Engineer: The target is a streptococcal type VII secretion protein, or possibly one domain of it: MKIITVGIKWREQIYDLKLPTQVSFKRVKELICESFSMMNQELPSHFDLQVTNKSIVFYDDDQIADFPLGNGDQLEIVGRKK

The starting antibody Fv is: VH: QVQLLESGAELARPGASVKLSCKASGYTFTNYVMQWVRQRPGQGLEWIGAIYPGYGVARYSQKFKGKATLTADTSSSTASMQLSSLASEDSAVYYCARDSGVLDYWGQGTSVTVSS VL: DIQMTQSPSSLSASLGGKVTITCKANQDNDYYVAWYQHKPGKGPRLLIYYDDKLQSGISSRFSGSGSGRDYSFSISNLEPEDAATYYCLQDDGVTLTFGGGTKLEIK

Predicted structure:
Amino acid sequence: MKIITVGIKWREQIYDLKLPTQVSFKRVKELICESFSMMNQELPSHFDLQVTNKSIVFYDDDQIADFPLGNGDQLEIVGRKK
Amino acid sequence: QVQLLESGAELARPGASVKLSCKASGYTFTNYVMQWVRQRPGQGLEWIGAIYPGYGVARYSQKFKGKATLTADTSSSTASMQLSSLASEDSAVYYCARDSGVLDYWGQGTSVTVSS
Amino acid sequence: DIQMTQSPSSLSASLGGKVTITCKANQDNDYYVAWYQHKPGKGPRLLIYYDDKLQSGISSRFSGSGSGRDYSFSISNLEPEDAATYYCLQDDGVTLTFGGGTKLEIK
């Protein structure tokens, strides 16, 4: 199983997180929540992942392995209207 | 100013393939998703699929898997859709639209007519 | 997938009047709804996004509202250029689903 390290931006800070590549973006968000909880960081109850500096937001059923994401790629946690 | 310029009308025979293009200008092409939508005569709008131009990754409506193939050429800022195994029900106007979190700019549409 | 039932399918209204078009989802919807105007020979035009936000450059005669399953779109002070077909759009995080459309005629 391939693992990548991506930067996750939240509140102007970037956190390097290791993510598996054989999962959906729904699962990626769950892993982000787990990782941030272990670091005592609070996240919005609902959020999306956006490519930093772009208007590209991933859907929950998008598969991370379908994208040419690699080590050093950056995503941003963004809130959506509930 | 954002513009999406679609290719000209297509006339094709059943079983053929056509490739439609959508040239983007006035914004950074790789920063936005491109959506594809069609309208058959007398019908409403239908979603076909989307492409992430910077990644070359496409998503498809279940109905259009195997029918449509989406690609993007970042050097020319052009999104393309190939329609294969054309049938009469594929006769429609096909639109591209930029997705900024909402489909805010649309092309003028490309008419595809499939007749024997 | 969420289905959007748009009604009415067509209507006719007088200049200066007001019309309301609805879209009803077949299950609760946590995602935004947008509204589009479509005239023959042109691409659709975005009017309302995120349920109730007016797009830049669009007249405040257009408005949207709704939550859960029920979404509404209104045009006040009808003008001749409002003759068009109107569509709702819902994005459920997997697919984009349009309503069936409402053809508005101005008499």

How does it sit?

Analyst: All structures and binding effects here are computed, with nothing measured in a lab. Numbering runs sequentially along each chain. VH Asn31, Tyr32 and Val33 follow the target loop from Lys54 to Ile56. VH Tyr52, Tyr55 and Val57 gather around target Phe67, and VH Arg59 forms salt bridges with target Asp61 and Asp62.

Engineer: What comes of the first step, VH Y55F with VH G101Y?

Analyst: It scores above the start and becomes the reference, the design that later changes build on. VH Tyr55 touches target Phe67 and Pro68; without the hydroxyl, Phe55 also reaches target Val51 and Phe58, all nonpolar. VH Gly101 has no stable contact, whereas Tyr101 hydrogen-bonds to target Asp48 and rests on Val57. VL Gly93 also gains a backbone hydrogen bond with target Asp60. Either change could be responsible.

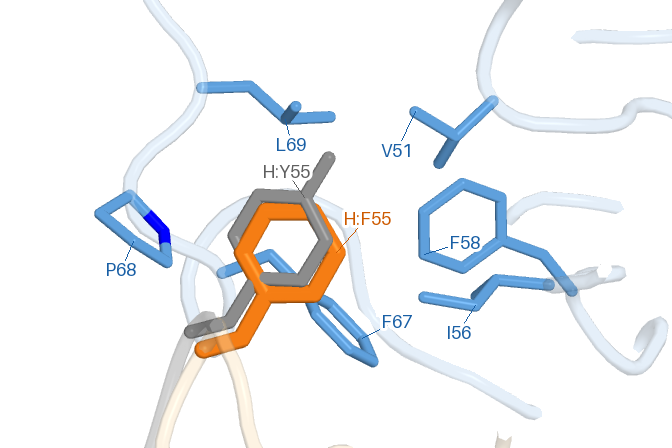
VH Y55F, with the old side chain gray, the new one orange, and target residues including Val51, Phe58, Phe67 and Pro68 blue. Throughout, dashed lines are the polar contacts of just the one model drawn; only those that persist from model to model count as bonds in the text.

Engineer: And VH Y32E?

Analyst: Predicted affinity is far lower. VH Tyr32 lies against target Ser55, and the glutamate variant cannot be placed reliably. A charged carboxylate is probably a poor substitute for the ring's broad surface.

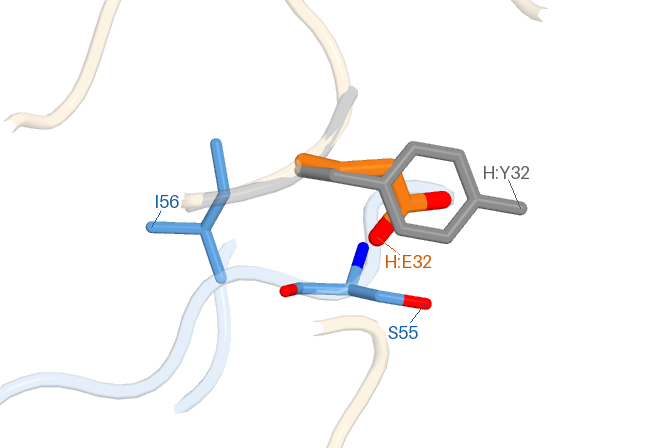
VH Y32E, overlaid on the earlier pose beside target Ser55 and Ile56.

Engineer: What about VH N31Q with VL D30Q?

Analyst: That scores far below the reference. VH Asn31 touches target Lys54 and pairs its backbone with Ser55. VL Asp30 hydrogen-bonds to target His46 and touches Arg80 and Lys82. Both side chains lengthen, and one loses its charge beside basic residues, but with no dependable pose the cause stays open.

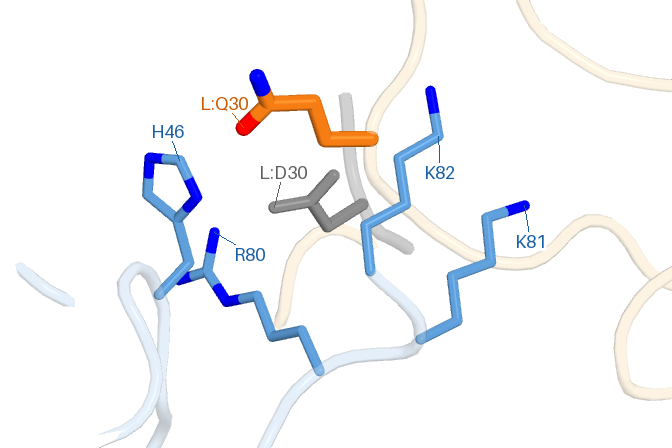
VL D30Q, overlaid on the earlier pose near target His46, Arg80 and Lys82.

Engineer: How do VL D51E and VL T95S fare?

Analyst: Predicted affinity is higher, and both are kept. VL Glu51 retains aspartate's salt bridge to target Lys81 and adds packing against it, plausibly through its longer reach. VL Ser95 grazes target Tyr59, where threonine has no lasting contact. VL Tyr50 now meets target Lys81 too, while VH Gln35 and Tyr101 gain hydrogen bonds to target Tyr59 and Gln50, respectively. The two changes' contributions can't be separated.

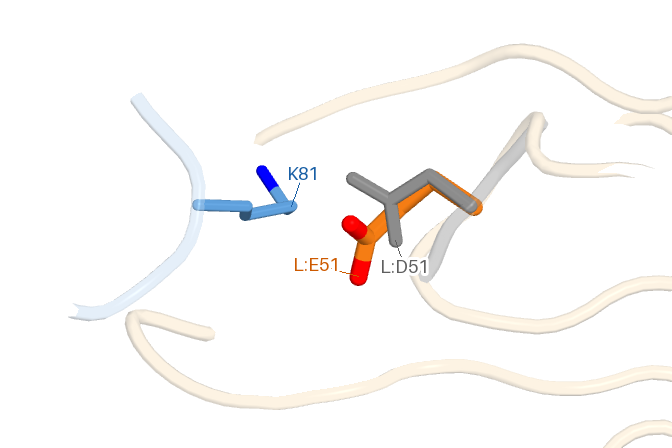
VL D51E beside target Lys81, with the old binder overlaid on the new pose.

Engineer: What happens with VH Y32N and VH F55L?

Analyst: The pair scores far below the reference. It removes one ring from target Ser55 and another from the nonpolar patch around target Phe67. Smaller side chains may cover these surfaces poorly, though the variant's placement is too uncertain to tell.

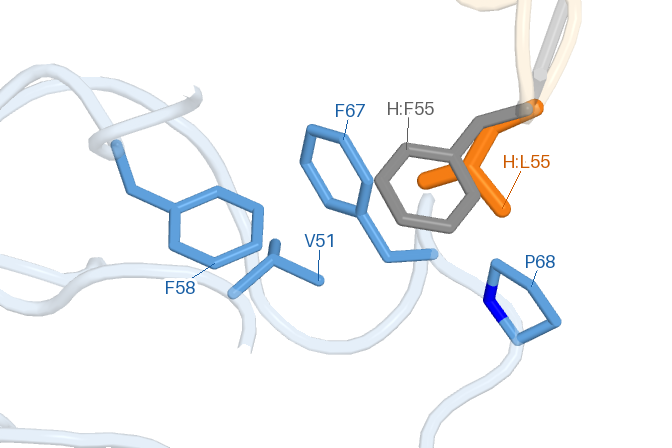
VH F55L, overlaid on the earlier pose among target Val51, Phe58, Phe67 and Pro68.

Engineer: And VH Y32L with VH Y101F?

Analyst: Predicted affinity is much lower. VH Leu32 still touches target Ser55. VH Phe101 stays against target Ser55 and Val57, but merely touches Gln50, where tyrosine makes a hydrogen bond. That missing bond, the missing ring at VH 32, or both may matter.

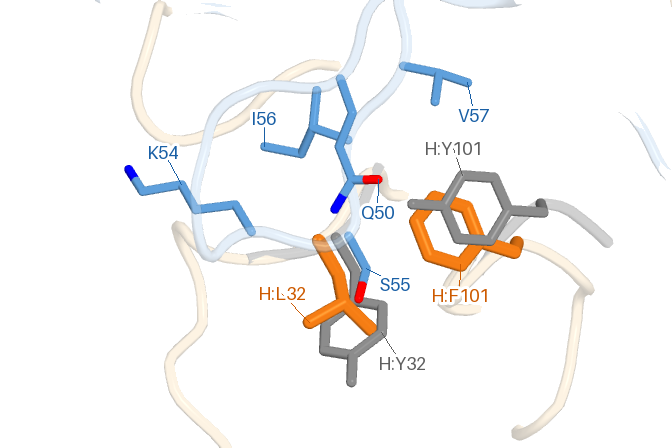
VH Y101F and Y32L, with target Gln50, Ser55 and Val57.

Engineer: What does VH V33I do alone?

Analyst: It scores above the reference and is carried forward. Both side chains sit against target Ile56. Isoleucine's extra carbon probably makes that hydrophobic fit snugger without needing a new partner.

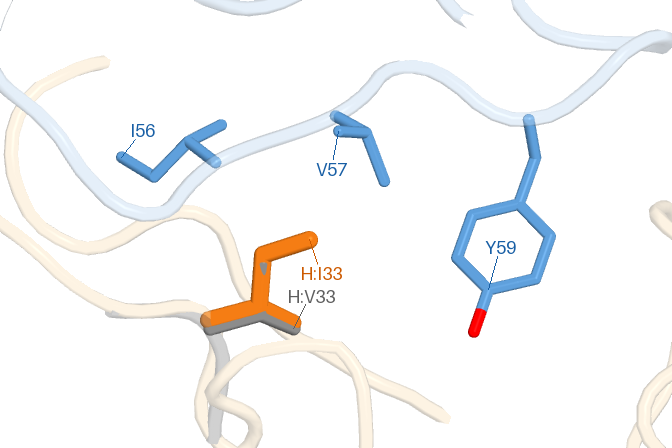
VH V33I beside target Ile56, Val57 and Tyr59.

Engineer: How about VH T30V with VL Y50Q?

Analyst: This step scores below the reference. VH 30 only brushes target Lys54 and Ile56 either way, while VL Gln50 gives up tyrosine's contact with target Lys81. VL Asp30 trades its backbone hydrogen bond with target Arg80 for a bond to His46, and VH Tyr52 gains contacts with target Val57 and Phe58. Losing the ring against lysine is a plausible cost, but it isn't isolated.

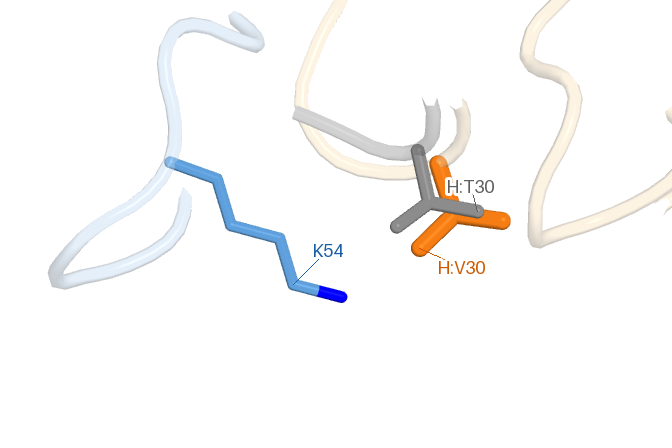
VH T30V near target Lys54.

Engineer: And VL D30E with VL V94I?

Analyst: Lower predicted affinity follows. VL Glu30 leans on target His46 instead of making the backbone bond with Arg80. VL Val94 skims target Tyr59, Asp60 and Asp61, whereas Ile94 settles against Asp61. The new packing may not repay the lost bond.

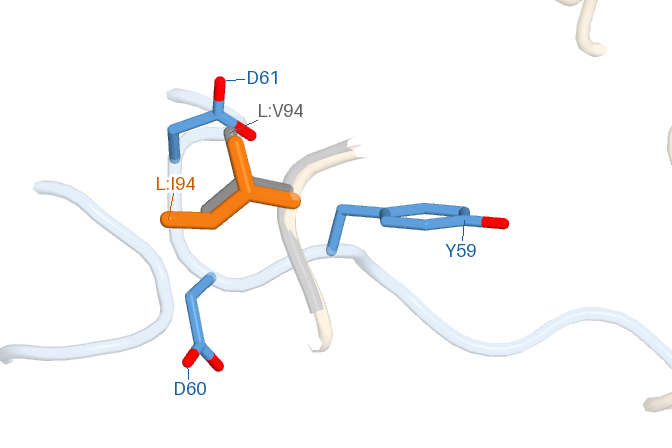
VL V94I beside target Tyr59, Asp60 and Asp61.

Engineer: Where do VH V57H and VL Y31N land?

Analyst: They score far below the reference. VH Val57 rests on target Phe67, and VL Tyr31 hydrogen-bonds to target Asp60 while lying against Arg80. More polar replacements could disturb either site, but no trustworthy pose emerges to show which.

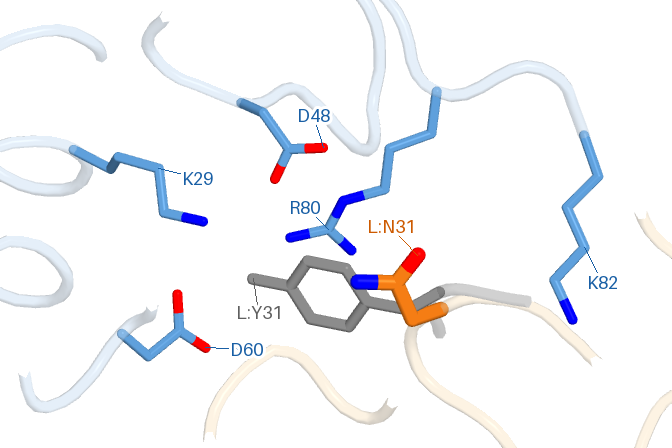
VL Y31N, overlaid on the earlier pose near target Asp48, Asp60 and Arg80.

Engineer: What about VL Y31K by itself?

Analyst: It scores about level, so the reference stays. Lysine exchanges tyrosine's contacts for a salt bridge to target Asp48, but sits near the likewise positive target Arg80, whose backbone bond with VL Asp30 disappears. Gains and losses seem to cancel.

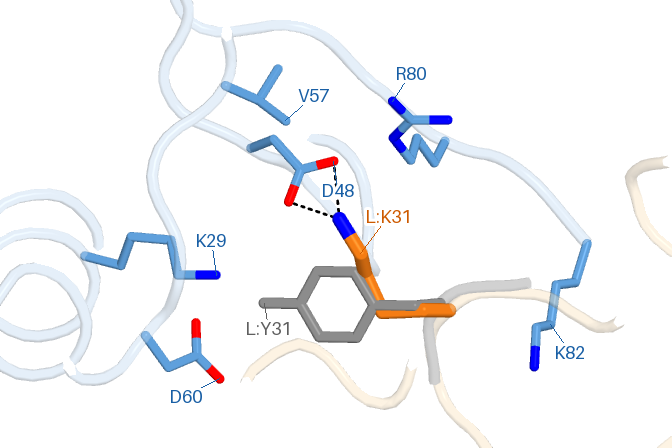
VL Y31K among target Asp48, Asp60 and Arg80.

Engineer: And VL G93N with VL L96F?

Analyst: Predicted affinity is lower. VL Asn93 keeps the backbone bond to target Asp60 and adds hydrogen bonds to Asp48 and Asp60. VL Phe96 presses on target Tyr59, which leucine hardly reaches. However, VL Asp91 loses its hydrogen bond and packing with that tyrosine, and VL Asp30 loses its bond to target Arg80. The added bulk may displace better contacts than it makes.

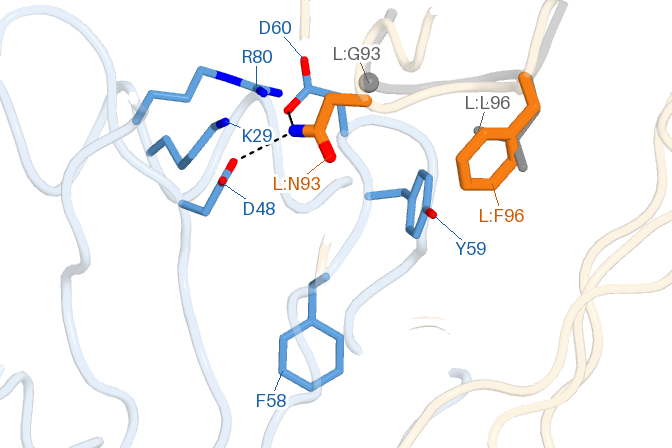
VL G93N and L96F, with target Asp48, Tyr59 and Asp60.

Engineer: What follows from VH Y52I with VH Y101G?

Analyst: Together they score below the reference. VH Ile52 keeps target Ile56 and Phe67 but cannot make tyrosine's hydrogen bond to Asp62. VH Gly101 lets go of target Gln50, Ser55 and Val57. VH Arg59 swaps its salt bridge with target Asp61 for a bond to the target's Val57 backbone, and VH Gln35 and VL Asp30 lose hydrogen bonds, so the cost may be spread widely.

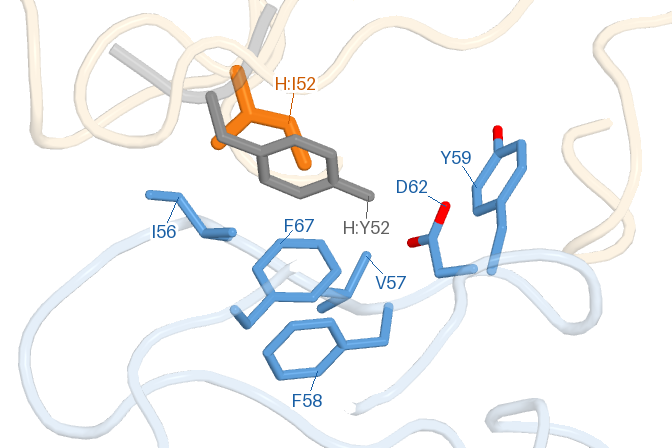
VH Y52I near target Ile56, Asp62 and Phe67.

Engineer: How do VH Y32W and VL G93F do?

Analyst: Predicted affinity is far lower. VH Trp32 still meets target Ser55, and VL Phe93 keeps the backbone bond to target Asp60. VH Tyr101 leaves target Ser55 and VL Asp30 loses its bond to target Arg80, while VL Tyr32 gains one to the backbone of target Lys81. Crowding is possible, but these shifts don't explain so large a drop.

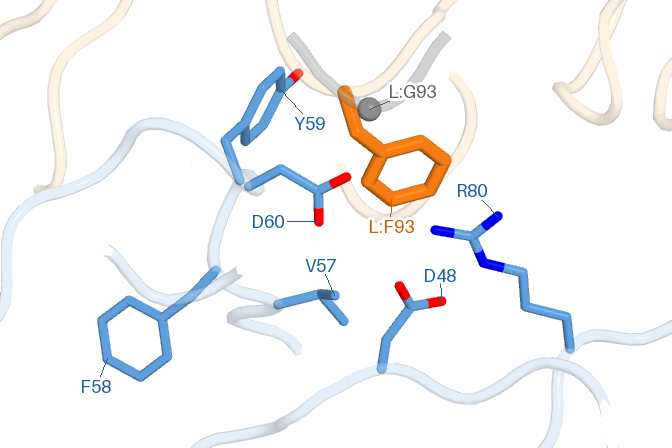
VL G93F near target Asp48, Tyr59 and Asp60.

Engineer: And VH Y101T?

Analyst: It scores below the reference. Threonine only grazes target Val57, losing tyrosine's hydrogen bond to Gln50 and contact with Ser55, presumably because it is too short. VH Tyr52's packing against target Asp62 and VL Asp30's bond to target Arg80 also go.

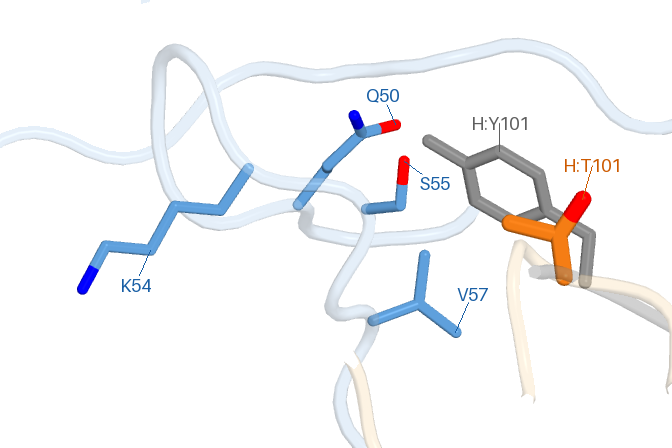
VH Y101T beside target Gln50, Ser55 and Val57.

Engineer: Which design is best overall?

Analyst: The one carrying VH V33I, Y55F and G101Y with VL D51E and T95S. Its predicted affinity is far higher than the start's, and its interface is modelled with confidence: VH: QVQLLESGAELARPGASVKLSCKASGYTFTNYIMQWVRQRPGQGLEWIGAIYPGFGVARYSQKFKGKATLTADTSSSTASMQLSSLASEDSAVYYCARDSYVLDYWGQGTSVTVSS VL: DIQMTQSPSSLSASLGGKVTITCKANQDNDYYVAWYQHKPGKGPRLLIYYEDKLQSGISSRFSGSGSGRDYSFSISNLEPEDAATYYCLQDDGVSLTFGGGTKLEIK

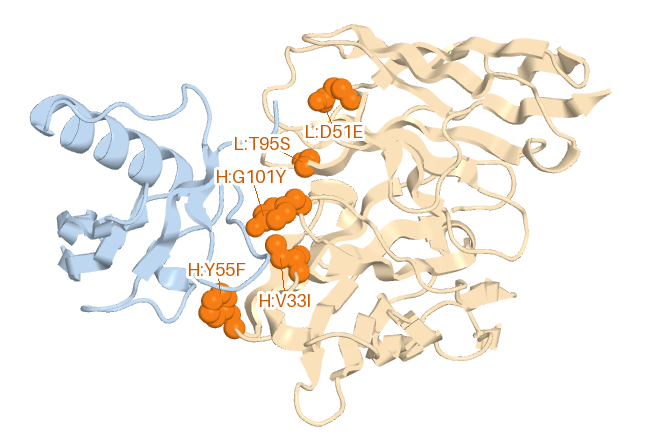
The final complex, with the target pale blue, the binder pale orange and side chains that differ from the start as orange spheres.

Engineer: So what does this target want from a binder?

Analyst: The predictions favor nonpolar packing from VH Ile33 on target Ile56 and from VH Phe55 and Val57 around target Phe67. They favor a long, hydrogen-bonding aromatic at VH 101 and tyrosine at VH 32. Single changes support the choices at VH 32, 33 and 101; the others rest on paired changes or contacts alone.

On the polar side, they favor VH Tyr52 and Arg59 facing target Asp62, with VH Gln35, VH Asp99 and VL Asp91 hydrogen-bonding to target Tyr59. VL Asp30, Tyr50 and Glu51 suit the basic target Arg80 and Lys81, while VL 31 accepts tyrosine or lysine. The predictions argue against replacing VH Tyr32, shrinking the VH interface aromatics or adding bulk around VL Gly93, even when new contacts appear.